Designing a nanobody against a bacterial YCII-related domain-containing protein

Target sequence: MFIFVLTYQKPLSEVEKYLGMHRTYLDINYKEGYFIASGRQDPRTGGVILCRAATKELALEIMKADPFYINKVATYDIIEFLPTKYADGFDRFI

Starting nanobody, numbered sequentially along the chain: QVQLVESGGGLVQAGGSLRLSCAASGYTSSITFEGWYRQAPGKERELVAGIFLRFGTAYYADSVKGRFTISRDNAKNTVYLQMNSLKPEDTAVYYCAAFRGGSDDEWYWGQGTQVTVSS

Folding the sequences together gives this model.
């Protein structure tokens, strides 16, 4: 399971130019079952995406398809972890 | 070795349509994204539409959503941009781009094709 931590590299005015495409990217990956949750950081310095993929290679391919990454609007840090404790119902994402 | 060649640009009246083509050669299996970018005089280049090749999934800028359609002919290794309901603000040089994801990132760009929309 993967955590994508996005950090904006452009002013928020530039980020907003790509926000519609980024939201479409999120919607597609939710539909495909790769994304579990996502949200804006507070303060608004970036975002966080919780992703499941069978391999790190697949997770990297998914990450690099983000319009924010492609257009250098944001950089990504990737954290891989194995969920060993979780709330009831979360097991459907493992 | 990767080469992208755009065609189909031209002059069209507002409300009209154009279809851009991008013929690709020299691709490897590591190409993960194809897109159309545009640049108007004095403006920064912007992403218009793209395809994530693993799933054939399309992305669109809000300014073109519902008017433009990106598609791919896998047999011809060709990407298309169908542009409908064209507006003067769509006037730009349109570039085809391909992205190689993996251990080393690499971008490939076409030469560009001019689209001019007159009122």
């Amino acid at each position: 399971m993967f955590i994508f931590v996005l950090t904006y590299q452009k002013p928020l005015s530039e980020v907003e130019k790509y926000l519609g495409m980024h939201r479409t990217y999120l919607d597609i990956n939710y539909k495909e079952g790769y994304f579990i949750a996502s949200g804006r950081q507070d303060p608004r310095t970036g975002g966080v995406i919780l992703c499941r993929a069978a391999t790190k290679e697949l997770a990297l391919e998914i990450m690099k398809a983000d319009p924010f990454y492609i257009n250098k609007v944001a950089t990504y840090d990737i954290i891989e972890f194995l969920p060993t404790k979780y709330a009831d119902g979360f097991d459907r994402f493992i | 070795q990767v080469q992208l060649v755009e065609s189909g640009g031209g002059l069209v009246q507002a409300g009209g349509s154009l279809r851009l083509s991008c013929a690709a050669s020299g691709y490897t299996s590591s190409i993960t994204f194809e897109g159309w970018y545009r640049q108007a005089p004095g403006k920064e280049r912007e992403l218009v539409a793209g395809i994530f090749l693993r799933f054939g999934t399309a992305y669109y800028a809000d300014s073109v959503k519902g008017r433009f359609t990106i598609s791919r002919d896998n047999a011809k290794n060709t990407v298309y941009l169908q542009m409908n309901s064209l507006k003067p603000e769509d006037t730009a040089v349109y570039y085809c781009a391909a992205f190689r994801g993996g251990s080393d990132d690499e971008w490939y760009w076409g030469q560009g094709t001019q689209v001019t929309v007159s009122s």

None of these binders has been made or tested, so every structure and binding effect here is a prediction.

Mutant 1. What does R54Y do in the binder's CDR2? Prediction: It weakens binding relative to the reference, the best design so far, which here is the starting nanobody. An aromatic ring replaces a flexible, positive side chain. Neither version settles into a reliable position on the target, so contacts cannot explain the loss. Arg54 stays.

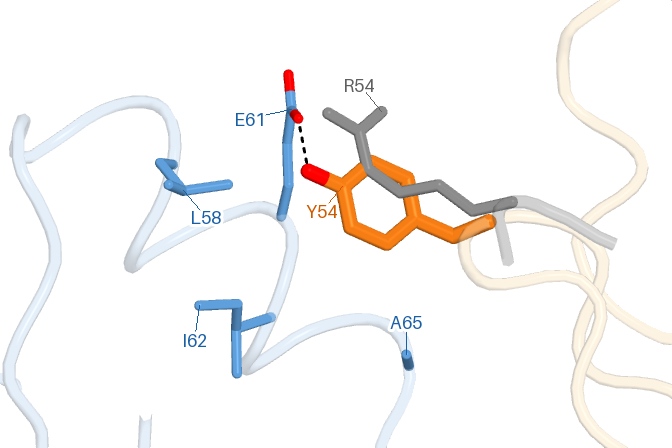
R54Y near target Leu58, Glu61, Ile62 and Ala65, with the old binder overlaid on the new pose, the old side chain gray, the new one orange and target residues blue. Dashes in these pictures mark polar contacts in a single prediction; a bond that most other predictions lack is treated as absent in the text.

Mutant 2. How does F52K, also in CDR2, compare with the reference? Prediction: Binding weakens. Lysine puts a charge where there was a hydrophobic ring, but the binder's placement is uncertain before and after, leaving the cause open. Phe52 is retained.

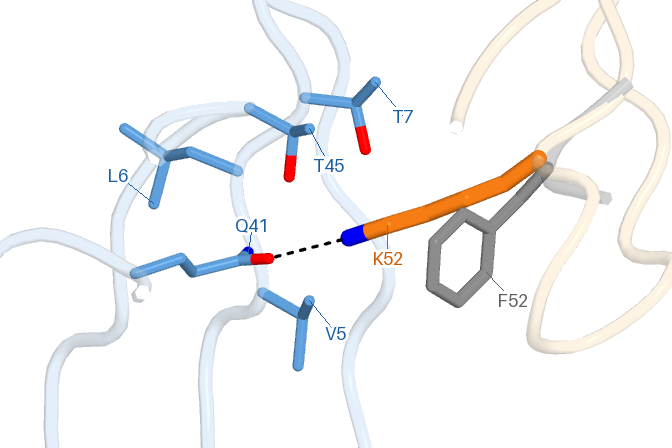
F52K near target Val5, Leu6, Thr7, Gln41 and Thr45, with the old binder overlaid on the new pose.

Mutant 3. What follows from W107V in CDR3? Prediction: Trading the large indole for a small, branched side chain weakens binding. Again neither model docks convincingly, so no particular contact can be blamed. The reference is unchanged.

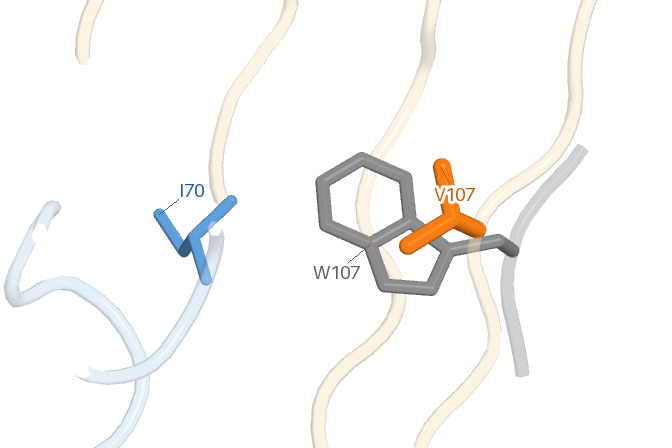
W107V beside target Ile70.

Mutant 4. What is the effect of A58N in CDR2? Prediction: This mutant binds more weakly. Asparagine is larger and more polar than alanine, but without a trustworthy complex for either, the reason is unknown. Ala58 is kept.

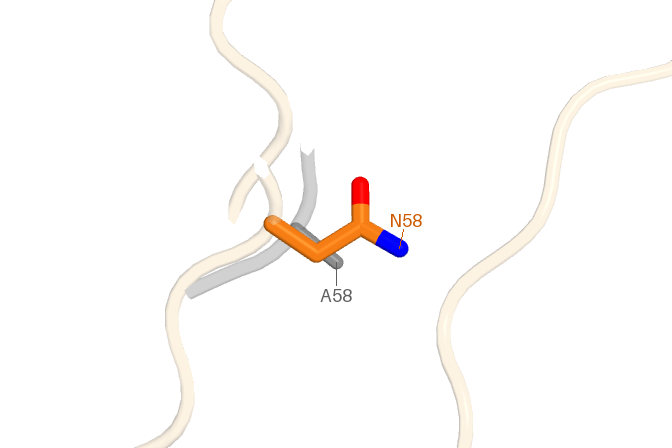
A58N, with the old binder overlaid on the new pose and no target residue near enough to draw.

Mutant 5. How does F33Q+G102P, spanning CDR1 and CDR3, fare? Prediction: The pair weakens binding. Glutamine replaces a ring with a polar amide, while proline restricts the backbone and removes its NH. The docking remains uncertain and the two effects cannot be separated. Both mutations are dropped.

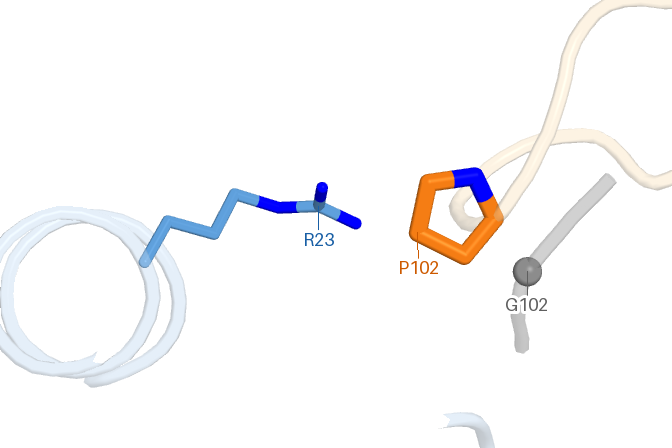
G102P near target Arg23, with the old binder overlaid on the new pose.

Mutant 6. What happens with F33V alone, in CDR1? Prediction: Binding strengthens greatly. Where the reference had no dependable placement, the mutant takes up a defined one, with Val33 resting against Ile70 on a target helix. A compact hydrophobic side chain plausibly fits where the ring was too bulky, letting the surrounding loops reach the surface. This mutant becomes the reference.

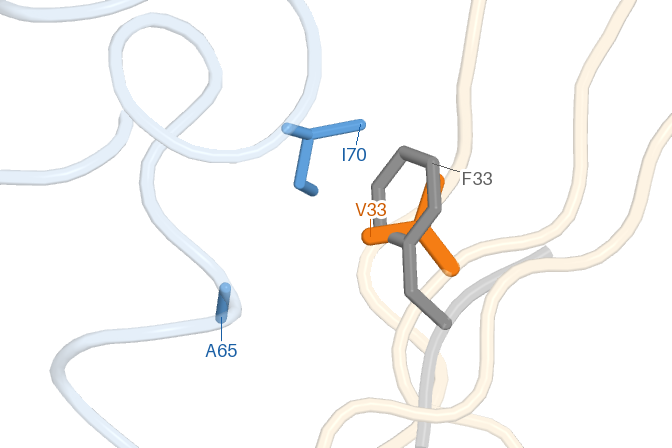
F33V with target Ala65 and Ile70.

Mutant 7. What does F99Y+G102A do to CDR3? Prediction: It weakens binding sharply. In the reference, Phe99 lies against target Lys64, Tyr69 and Ile70, and the backbone of Gly102 hydrogen-bonds to Lys64. The mutant can no longer be placed reliably. The added hydroxyl may fit poorly, or the added methyl may disturb a loop shape that needs glycine, and the pair cannot tell us which. Neither is adopted.

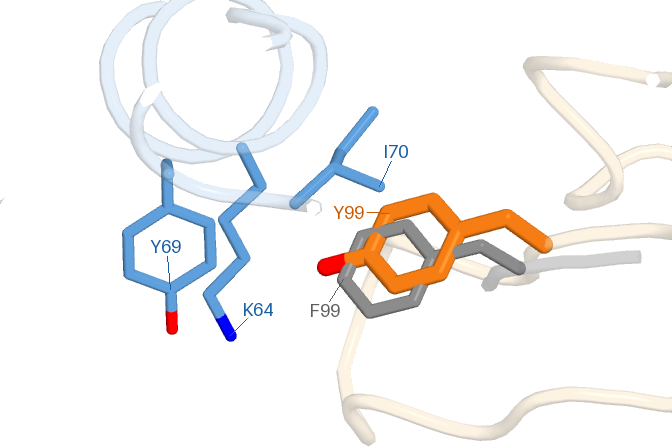
F99Y with target Lys64, Tyr69 and Ile70.

Mutant 8. What comes of F52L+F99L, in CDR2 and CDR3? Prediction: Binding is much weaker. Binder Phe52 had been touching target Tyr25, Ala65 and Pro67, while Phe99 covered Lys64, Tyr69 and Ile70. With two leucines, the defined docking disappears. Leucine is still hydrophobic, which suggests that size or shape matters at one or both sites. The reference keeps both rings.

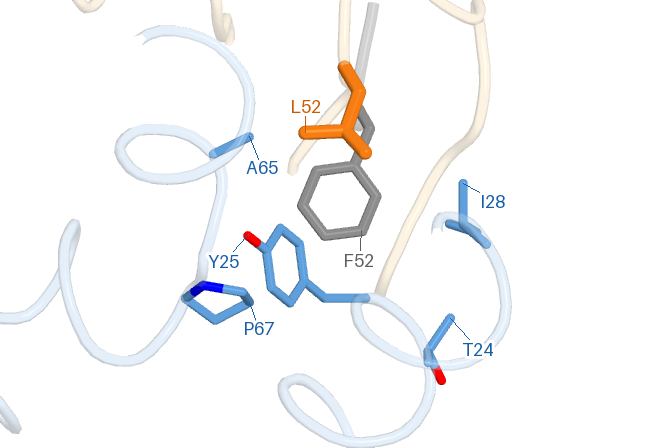
F52L with target Thr24, Tyr25, Ile28, Ala65 and Pro67.

Mutant 9. How does the binder respond to D105A in CDR3? Prediction: This single mutation greatly weakens binding. Asp105 forms a salt bridge with target Lys64 and both hydrogen-bonds to and rests against Tyr69. Alanine can make neither polar interaction, and the complex loses its clear arrangement. The carboxylate therefore appears to anchor CDR3, and Asp105 stays.

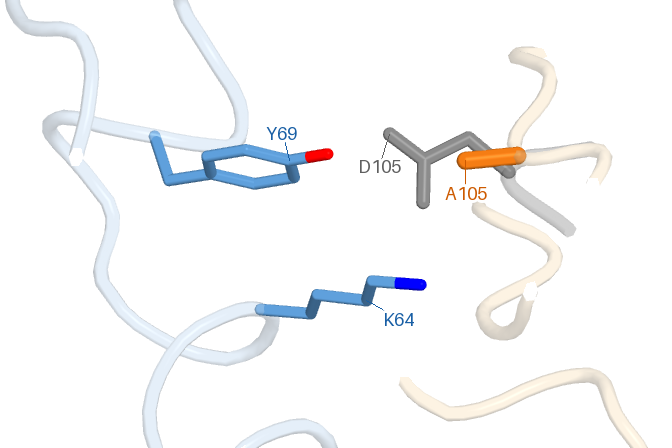
D105A with target Lys64 and Tyr69.

Mutant 10. What does S30G+T32I change in CDR1? Prediction: Together they strengthen binding. Position 30 makes no lasting target contact as serine or glycine. Thr32 touched target Ala65, whereas Ile32 also reaches Glu61 and Lys64, and binder Arg54 now leans on Glu61. Isoleucine may cover the nonpolar stems of those charged side chains, although glycine could also help by changing the loop's shape. Both mutations enter the reference.

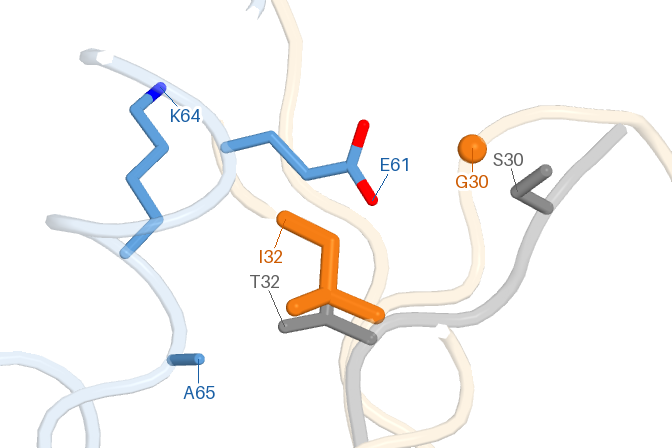
S30G+T32I with target Glu61, Lys64 and Ala65.

Mutant 11. Where does W107M in CDR3 leave the design? Prediction: It strengthens binding. Trp107 sat against target Ile70, which Met107 only grazes, while framework Leu47 gains a contact with target Tyr18. The local contacts do not explain the gain, but a slimmer, flexible side chain may let the whole binder settle better. Valine here weakened predicted binding in the starting design, so being smaller is not necessarily enough. Met107 is carried forward.

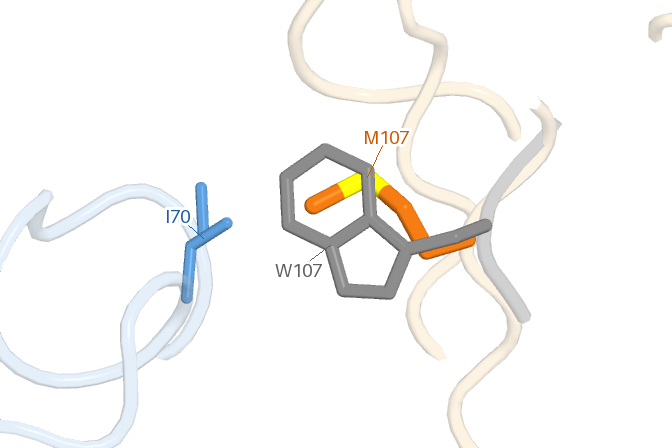
W107M beside target Ile70.

Mutant 12. What is the result of F99T+D105G in CDR3? Prediction: Binding weakens severely. The pair removes the ring lying on target Lys64, Tyr69 and Ile70 along with the carboxylate that engages Lys64 and Tyr69, and no reliable docking remains. Given D105A, losing the aspartate could be sufficient, so this says little about threonine at 99. The reference stands.

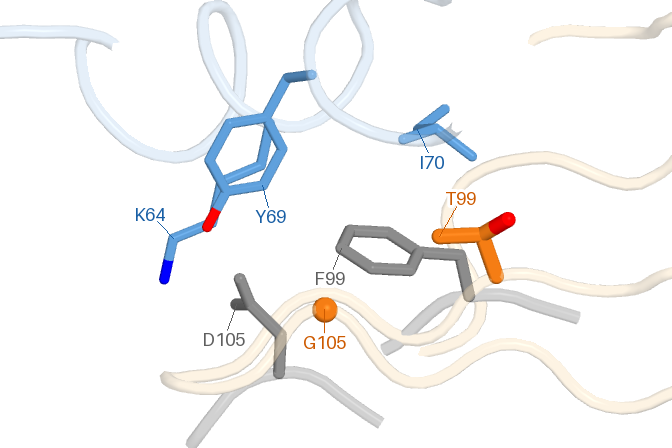
F99T+D105G with target Lys64, Tyr69 and Ile70.

Mutant 13. What does F52A do in CDR2? Prediction: Binding is essentially unchanged. In the current reference, Phe52 touches only target Ala65, and Ala52 holds no consistent contact. The ring seems to contribute little overall in this setting, perhaps because its bulk offsets the benefit of its packing. The mutation is not taken up.

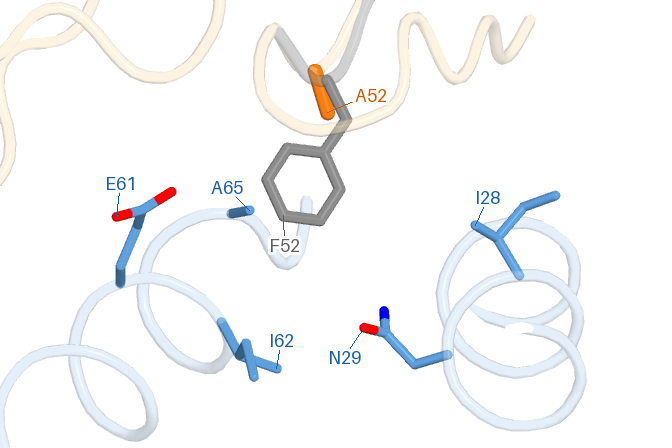
F52A with target Ile28, Asn29, Glu61, Ile62 and Ala65.

Mutant 14. And what about F52I at the same position? Prediction: Isoleucine strengthens binding. It keeps the contact with target Ala65 and adds Ile28, bridging two helical stretches, while the binder's framework Ala61 comes against target Met21. A branched hydrophobic side chain appears to suit this space better than a flat ring or a lone methyl. The earlier leucine came paired with F99L, so it offers no clean comparison. Ile52 joins the reference.

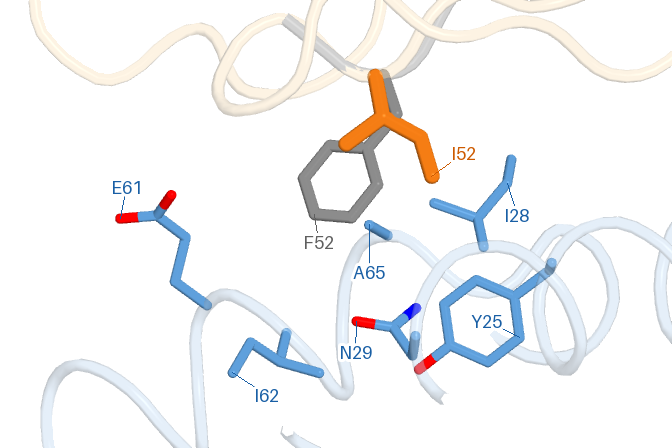
F52I with target Tyr25, Ile28, Asn29, Glu61, Ile62 and Ala65.

Mutant 15. How does T57N in CDR2 compare? Prediction: It makes no appreciable difference to binding. Threonine and asparagine both rest against target Ile28, suggesting that either small polar side chain can supply this contact. Thr57 remains.

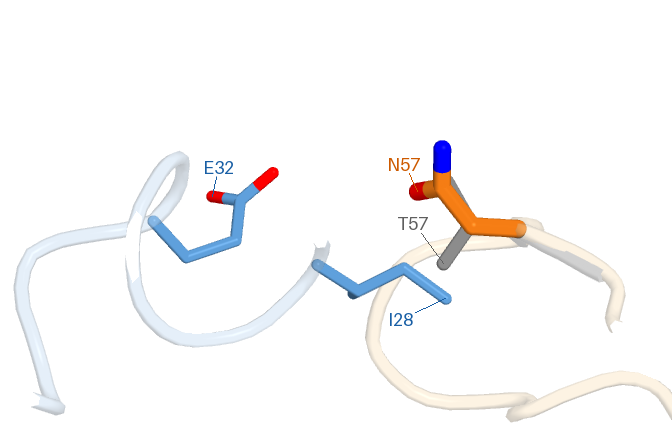
T57N with target Ile28 and Glu32.

Mutant 16. What follows from F55N in CDR2? Prediction: Binding holds about level. Phe55 spreads over target Ile28, Glu32 and the loop residue Tyr34, while Asn55 keeps only Glu32. Elsewhere, binder Tyr59 gains a hydrogen bond to the backbone of target Ala65. That bond may offset the lost packing, or the ring may simply add little. The reference retains Phe55.

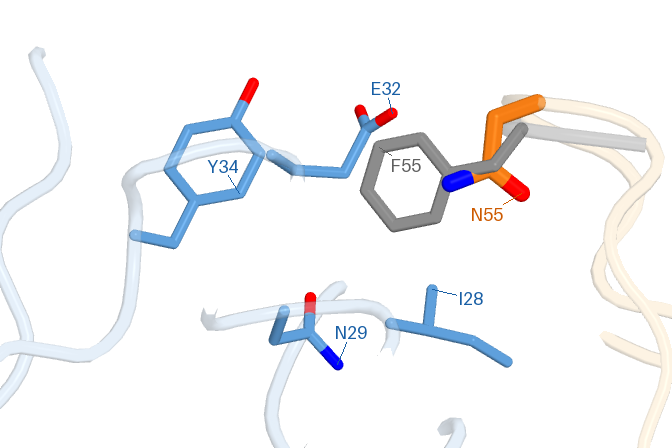
F55N with target Ile28, Asn29, Glu32 and Tyr34.

Mutant 17. What does F99W do in CDR3? Prediction: It leaves binding much the same. Tryptophan preserves the packing on target Tyr69 and Ile70, and trades packing on Lys64 for a hydrogen bond to that residue's backbone. Binder Ile32 also picks up a contact with target Ala65. The site evidently has room for a larger ring, but the added contacts bring no clear benefit. Phe99 is kept.

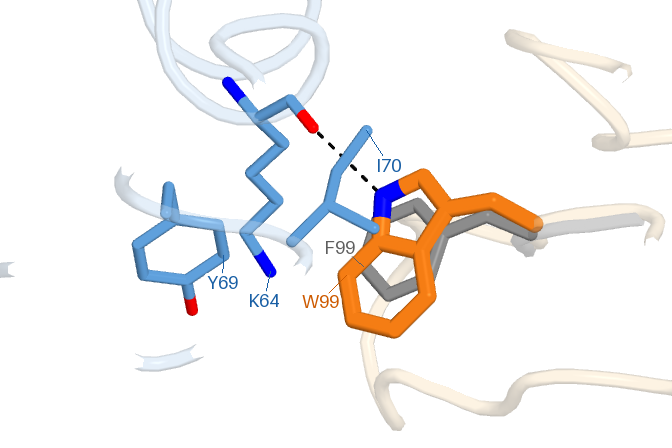
F99W with target Lys64, Tyr69 and Ile70.

The best design overall is mutant 14, which carries S30G+T32I+F33V+F52I+W107M. It is predicted to bind far more strongly than the starting nanobody, with a well-defined modelled interface.

Final sequence: QVQLVESGGGLVQAGGSLRLSCAASGYTSGIIVEGWYRQAPGKERELVAGIILRFGTAYYADSVKGRFTISRDNAKNTVYLQMNSLKPEDTAVYYCAAFRGGSDDEMYWGQGTQVTVSS

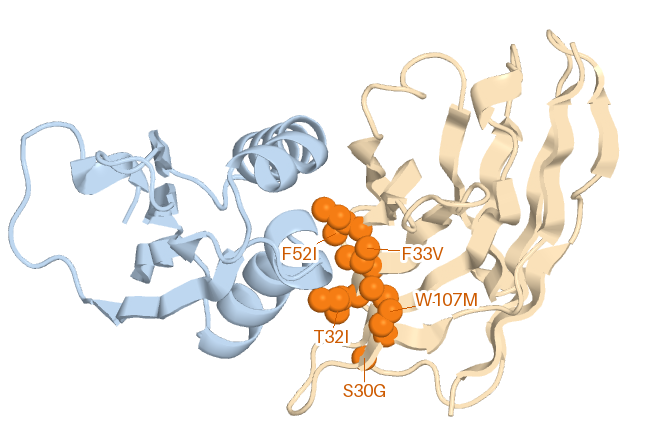
The whole final complex, with the target pale blue, the binder pale orange and side chains that differ from the start as orange spheres.

What does this target want from a binder? The predictions favor close coverage of a mostly helical surface, centered on target Lys64, Ala65, Tyr69 and Ile70. In CDR3 they favor an aspartate at 105 to pair with Lys64 and hydrogen-bond to Tyr69. Beside it they favor an aromatic ring at 99, where phenylalanine and tryptophan do about equally well. Gly102 adds a backbone hydrogen bond to Lys64, though it was never changed on its own.

In CDR1 and CDR2, the predictions favor branched hydrophobic side chains: valine at 33 against target Ala65 and Ile70, and isoleucine at 52 between Ile28 and Ala65. Isoleucine at 32, against Glu61 and Lys64, is supported only together with Gly30. At 107, methionine is preferred to tryptophan despite making less contact.

Around this core, binder Arg54 forms a modelled salt bridge with target Glu61 and touches Leu58, while Tyr59 covers Met21, Thr24 and Pro67. The framework contributes too, with Tyr37 hydrogen-bonding to target Asn71, Leu47 lying on Tyr18 and Met21, and Ala61 also meeting Met21. Binder positions 55 and 57 each tolerate asparagine. Binder Glu44 sits near the like-charged target Glu14, a possible repulsion that no mutant examines.

The predictions argue most clearly against removing the carboxylate at 105 or leaving phenylalanine at 33. They also counsel caution with tyrosine or nonaromatic residues at 99 and with replacing Gly102, although those losses all come from paired mutations.